The target is a rhodanese-related sulfurtransferase from Saccharomycetales, the budding yeasts. Its site combines helices and loops, with hydrophobic patches among charged side chains.

Target sequence: MYREKKSYSVLTESPEAKLYTYEDVKKLATNPESHPETVLVDVREPIEFSEGHIPGAINLPFKTSPGALELNEDDFLESFGFEKPSRDKELVFYCLGGVRSTAAEELARTFGYNKRGNYVGSYEDWVANENKK

Starting design, a 67-residue minibinder with three helices: QPLRDYTEEEARQVVRAYREAMEAAEGLPYEEMRAHFREAMRQAEEILGEENAKRHVGIILDKYLAQ

The predicted pose of the binder on its target:
Amino acid sequence: MYREKKSYSVLTESPEAKLYTYEDVKKLATNPESHPETVLVDVREPIEFSEGHIPGAINLPFKTSPGALELNEDDFLESFGFEKPSRDKELVFYCLGGVRSTAAEELARTFGYNKRGNYVGSYEDWVANENKK
Amino acid sequence: QPLRDYTEEEARQVVRAYREAMEAAEGLPYEEMRAHFREAMRQAEEILGEENAKRHVGIILDKYLAQ
Repeated sequence: MYREKKSYSVLTESPEAKLYTYEDVKKLATNPESHPETVLVDVREPIEFSEGHIPGAINLPFKTSPGALELNEDDFLESFGFEKPSRDKELVFYCLGGVRSTAAEELARTFGYNKRGNYVGSYEDWVANENKK
Repeated sequence: QPLRDYTEEEARQVVRAYREAMEAAEGLPYEEMRAHFREAMRQAEEILGEENAKRHVGIILDKYLAQ
């Protein structure tokens, strides 16, 4: 369907997020040296992250810190203990089942992150696929 | 020097819009989930004004969404 009628982003039309599959994310997780411009972002809460996450992901909890990427670099580093991703990076968001990650990737547009990905199947899909072998 | 250009009532309305979008998005295909969050941003722009929404939505959500 080519009509997304009544565009409701009055800030500007922004690029849609690139949709990632399990296979796409598996390549990122297993070959980080080949993808230095891409960052996996887990937007689940810290307890969820500590119990298991996709290798290489950073944790920016959406419910407790949805504005994290608006912080300046020093405040971000102090709050999270790792460097804020530069704005030229592609941020690939995932959560448990796709709702929080979709909110997060849409919101990241307002923080100046124009390269966004969304692994909509998220951690549920990751675990399901990892358990197949 | 960023000022708070929004009221508490405006902040509550913005948070409500995002919470409602999250509830509505549950179980939907990606394109429909995205449409709900785009509508939440449109509501934030209507409540706050276009420039204030750009400046304040992240801060408002960071402060109030978890409450």

Binder helix 2 lies along the target's V99–T110 stretch, while helix 3 meets the region around P66. All structures and outcomes here are computed rather than measured, with each effect reflecting how a structure prediction model rates the interface. Each step makes swaps in the current lead, the best binder design so far.

## Step 1: Position 18

What does Y18->F do in helix 1?

Predicted binding is about the same, and the swap is dropped. Removing the hydroxyl lets the ring settle against target L107, which tyrosine only grazes, but the closer hydrophobic contact brings no clear benefit.

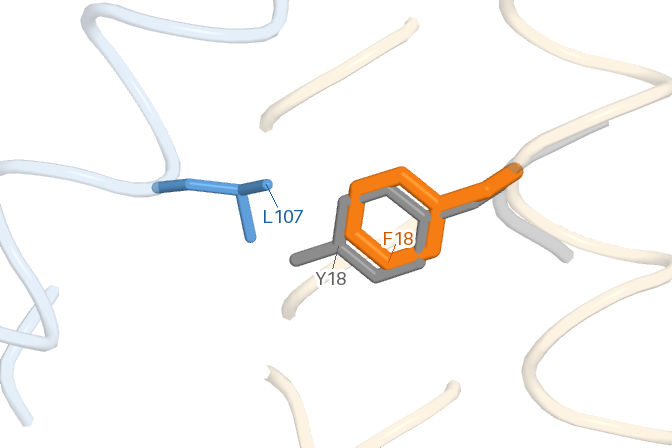
Y18->F beside target L107, with the old side chain gray, the new one orange and the target blue. These views use one predicted model apiece and draw its polar contacts as dashes; the discussion ignores those that don't recur across predictions.

## Step 2: Positions 33, 61 and 62

How does M33->V + L61->I + D62->Y, across helices 2 and 3, fare?

Predicted affinity falls sharply, so the lead stands. The shorter valine loses target G98, tyrosine loses target S65, and isoleucine retains target P66 and L107. Binder F37 also separates from target T102 and E106. The new shapes may unseat the helices, though no single swap can be blamed.

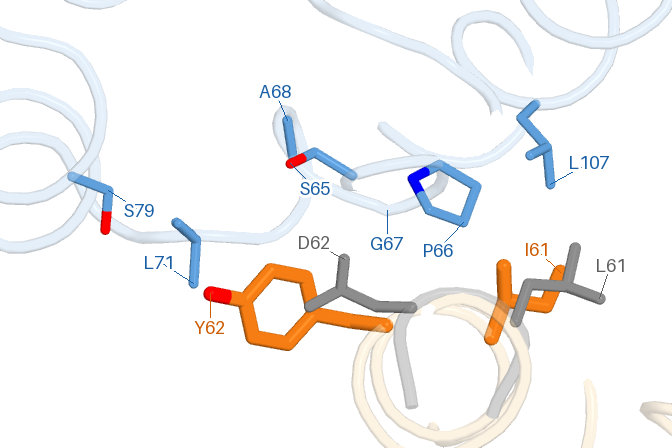
D62->Y + L61->I near target S65, P66, G67 and L107.

## Step 3: Position 34

What follows from R34->L in helix 2?

Predicted affinity holds level, and arginine stays. Leucine gives up the salt bridge to target E16 but still touches E106 and adds T102. Either the bridge matters little or the new packing compensates.

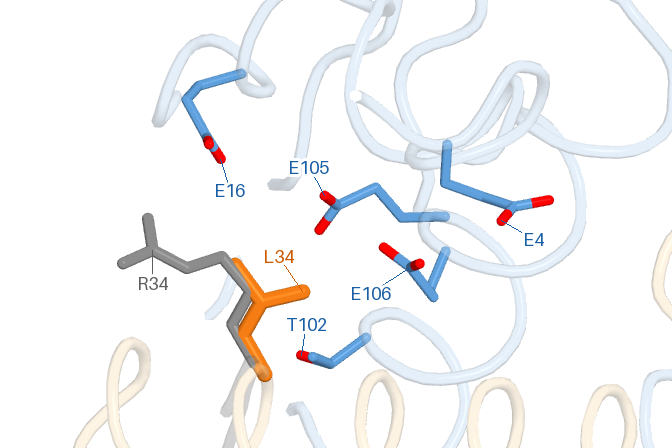
R34->L among target E16, T102 and E106.

## Step 4: Positions 58, 59 and 62

How does G58->A + I59->R + D62->N in helix 3 compare?

Predicted binding is essentially unchanged, and none is kept. Alanine rests against target E70 and F111, which glycine hardly reaches, and asparagine hydrogen-bonds to the target's G67 backbone. These gains may be offset as binder position 59 loses its backbone hydrogen bond to target E70 and binder L61 leaves target L107.

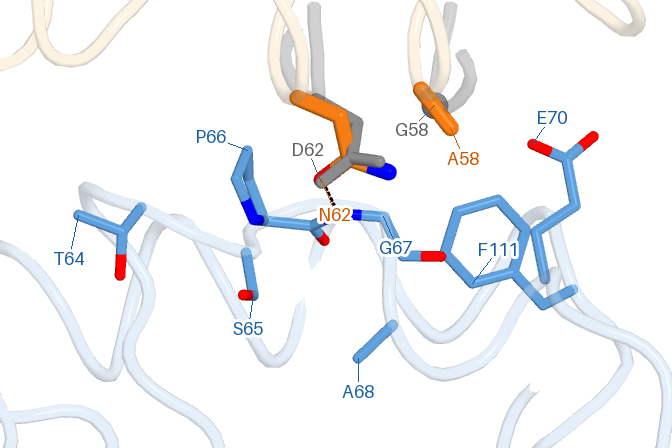
D62->N + G58->A near target S65, G67, E70 and F111.

## Step 5: Position 39

What is the effect of E39->I in helix 2?

The design is about as likely to bind, by the model, and the lead remains. Neither side chain touches the target steadily, which probably explains why removing the charge matters so little.

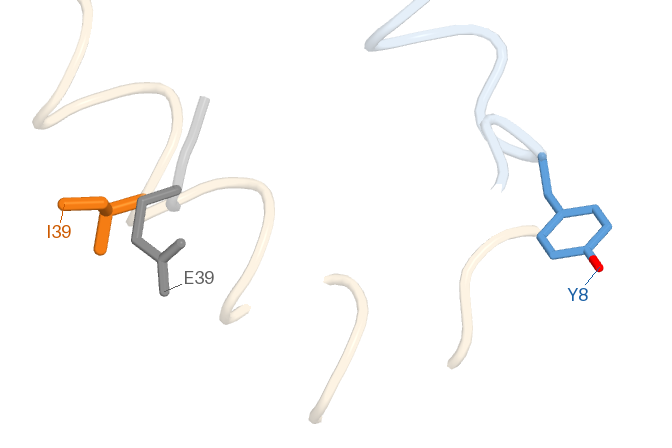
E39->I with target Y8.

## Step 6: Position 41

What happens with M41->Y in helix 2?

Predicted binding is stronger, and this becomes the current lead. Tyrosine keeps methionine's contacts with target L11 and T110 and also reaches V10. Its broad ring plausibly covers this largely nonpolar patch more fully.

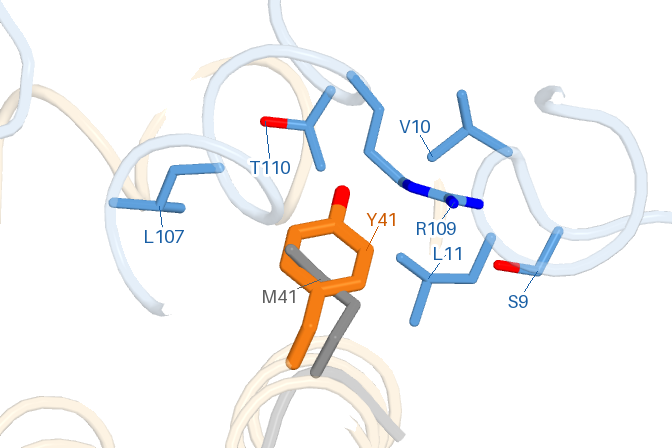
M41->Y beside target V10, L11 and T110.

## Step 7: Positions 33, 41 and 66

Where does M33->K + Y41->M + A66->G leave the design?

Predicted affinity is lower, and all three are discarded. In helix 2, lysine keeps the contacts with target G98, V99 and T102 but brings charge to an uncharged patch, while methionine loses target V10 and L11. In the tail, glycine trades contact with target T64 for a backbone hydrogen bond to K63. Undoing the previous gain likely contributes.

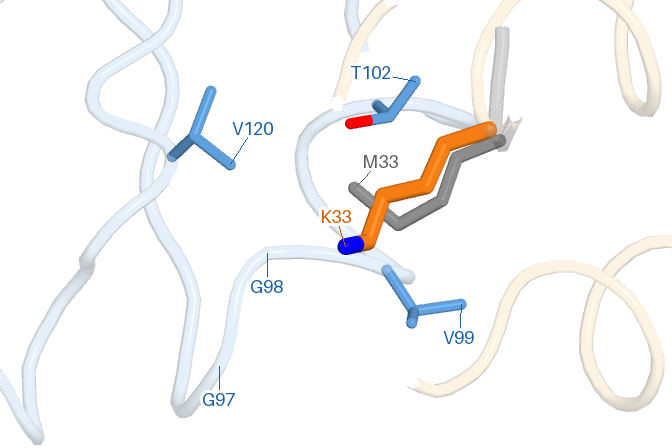
M33->K beside target G98, V99 and T102.

## Step 8: Positions 34, 37 and 58

What comes of R34->Q + F37->L + G58->L in helices 2 and 3?

The variant is predicted to bind far more weakly and is set aside. Glutamine replaces the salt bridge with hydrogen bonds to target E16 and E106. Binder L37 loses target V99 and E106, while binder L58 presses against target P66, L107 and F111, possibly crowding binder L61 off L107. Since step 3 tolerates losing arginine, the missing ring or the added bulk seems the likelier cause.

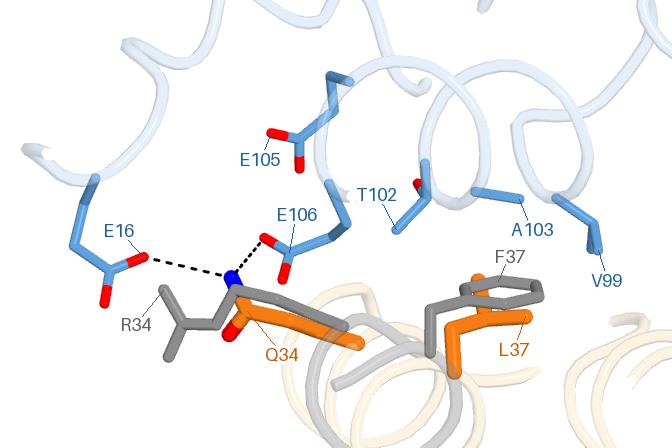
F37->L + R34->Q near target E16, V99, A103 and E106.

## Step 9: Positions 16, 45 and 58

What does R16->E + E45->K + G58->A, one swap per helix, do?

Predicted affinity scarcely moves, leaving the lead in place. Binder position 16 has no steady target contact, lysine forfeits a hydrogen bond to target S9, and alanine again meets target E70 and F111. Both charge reversals appear tolerable.

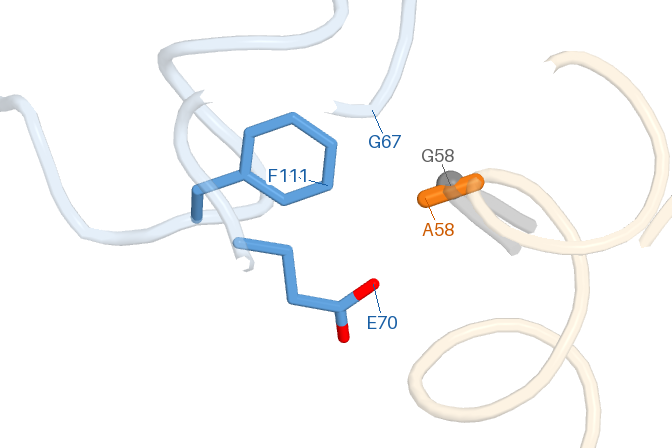
G58->A near target G67, E70 and F111.

## Step 10: Position 66

How does A66->L in the tail fare?

Predicted binding stays similar, so alanine remains. Leucine extends the contact with target T64 to K63, but these polar residues may offer a hydrophobic side chain little.

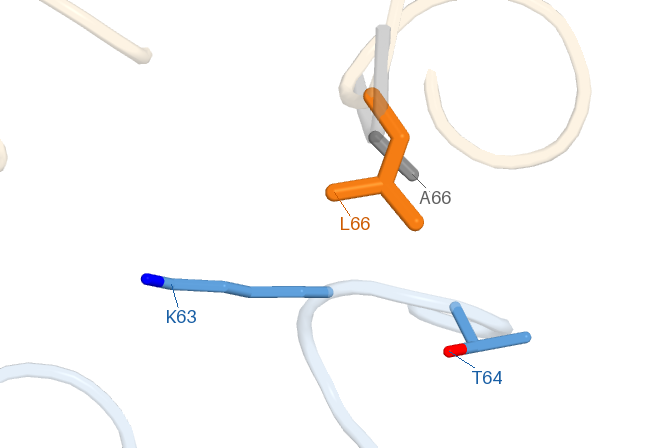
A66->L beside target K63 and T64.

## Step 11: Position 61

What results from L61->R in helix 3?

The design is much less likely to bind, by the model, and leucine is retained. Leucine nestles against target P66 and L107. The variant cannot be placed reliably, so its contacts are unknown, but a long, charged side chain presumably suits this hydrophobic spot poorly.

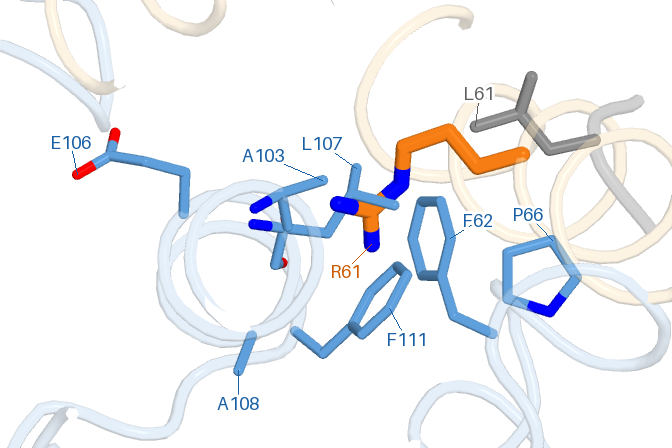
L61->R laid onto the earlier design's pose, near target F62, P66, L107 and F111.

## Step 12: Position 62

How does the design respond to D62->P in helix 3?

Predicted binding is weaker, and the swap is rejected. Aspartate touches target S65 and hydrogen-bonds to the G67 backbone, whereas proline meets target T64 and P66. Binder M22, A25 and L61 also lose contacts, suggesting that proline distorts the helix and shifts the binder.

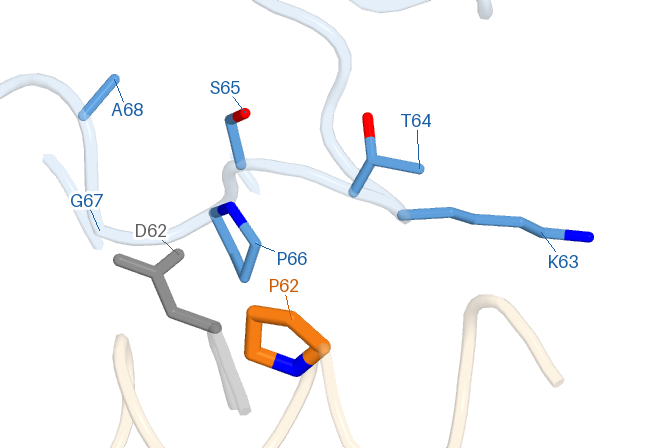
D62->P beside target T64, S65, P66 and G67.

## Step 13: Positions 6, 22 and 57

What happens with Y6->F + M22->L + V57->I?

Predicted affinity rises, and all three swaps enter the current lead. Binder position 6, in a loop, has no steady target contact. In helix 1, leucine keeps target F62 but loses K63. In helix 3, the larger isoleucine sits against target L107, which valine only brushes, and binder G58 gains a backbone hydrogen bond to target E70. Fuller packing there is a plausible cause, but no swap is tested alone.

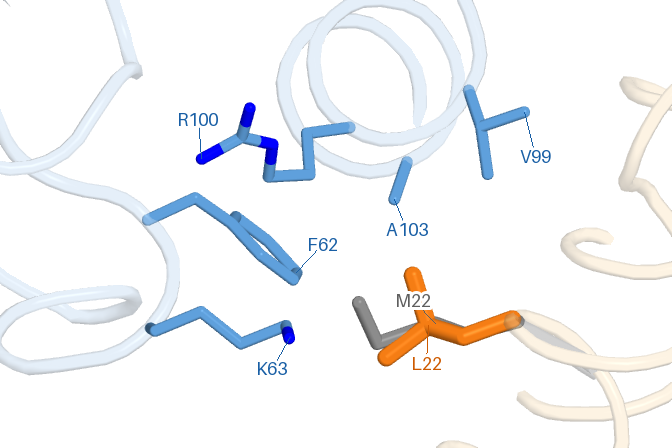
M22->L near target F62, K63 and V99.

## Step 14: Position 26

What does E26->D do in the loop after helix 1?

Predicted affinity is comparable, and glutamate stays. Both side chains are acidic and only skim target V99, so shortening this one probably disturbs little.

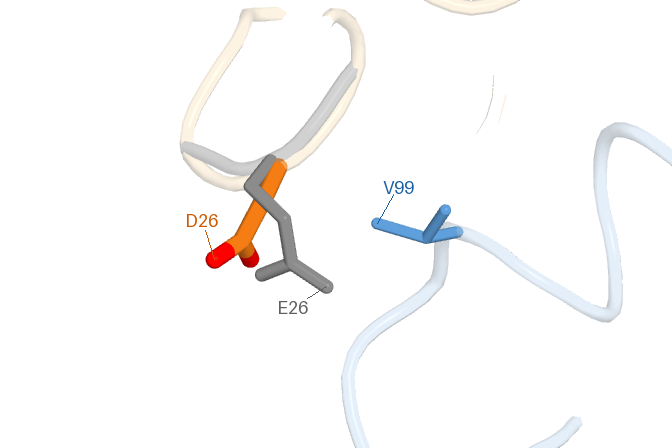
E26->D beside target V99.

## Step 15: Positions 34, 37 and 41

How does R34->Q + F37->Y + Y41->I in helix 2 compare?

Predicted binding is far weaker, and the lead is unchanged. Glutamine exchanges the salt bridge to target E16 for a hydrogen bond to E106. Tyrosine hydrogen-bonds to the target's V99 backbone instead of packing against that residue, and isoleucine gains target E106 but loses V10. Binder L65 also leaves target F62 and P66. Burying a hydroxyl and removing the ring at 41 may both be costly.

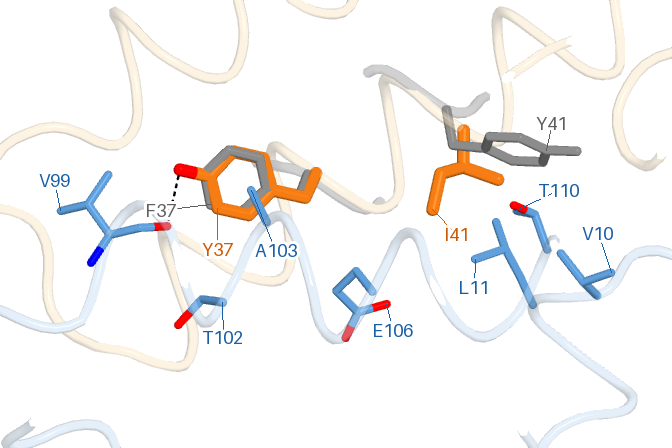
F37->Y + Y41->I near target V10, L11, V99 and E106.

## Step 16: Positions 26, 34 and 65

What follows from E26->I + R34->H + L65->Y?

Predicted affinity falls, and none is carried forward. The loop isoleucine still only grazes target V99. In helix 2, histidine loses the bridge to target E16 but touches T102 and hydrogen-bonds to E106. The tail tyrosine keeps target F62 and trades P66 for K63. The cost may be indirect, as binder F37 loses target V99 and binder Y41 loses target V10 and L11.

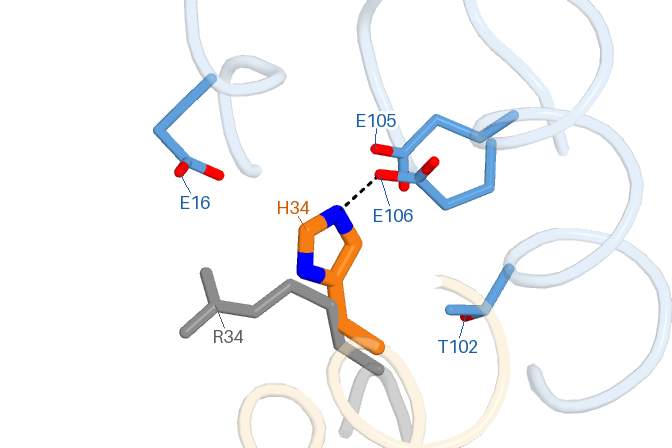
R34->H among target E16, T102 and E106.

## What the target wants

The best design overall carries Y6->F + M22->L + M41->Y + V57->I. It is predicted to bind more tightly than the start, with a confidently modelled interface.

Final sequence: QPLRDFTEEEARQVVRAYREALEAAEGLPYEEMRAHFREAYRQAEEILGEENAKRHIGIILDKYLAQ

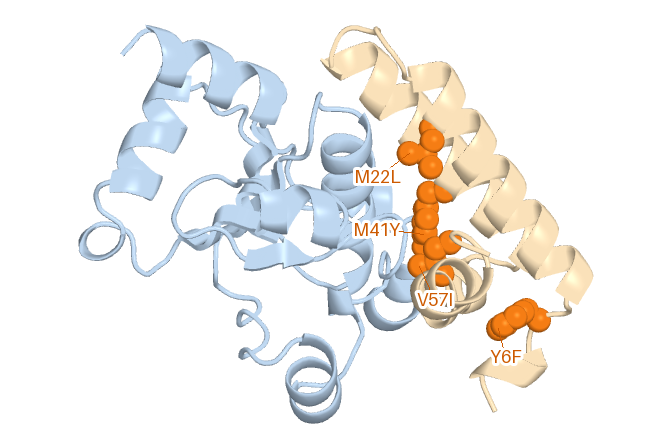
The final complex, with the target pale blue, the binder pale orange and side chains that differ from the start as orange spheres.

The predictions favor aromatic side chains on binder helix 2: tyrosine at 41 over target V10, L11 and T110, and probably phenylalanine at 37 against target V99, T102, A103 and E106, although 37 changes only alongside other swaps. On helix 3 they favor leucine at 61 against target P66 and L107, possibly helped by isoleucine at 57, and a small polar residue at 62 that can hydrogen-bond to the target's G67 backbone. Binder L22, Y30, M33 and L65 extend the packing, though their separate contributions are untested.

The predictions argue against arginine at binder position 61 and proline at 62, and less certainly against bulky replacements at 58 or 62. The salt bridge from binder R34 appears replaceable, and extra contact alone, as at 18 or 66, does not ensure higher predicted affinity.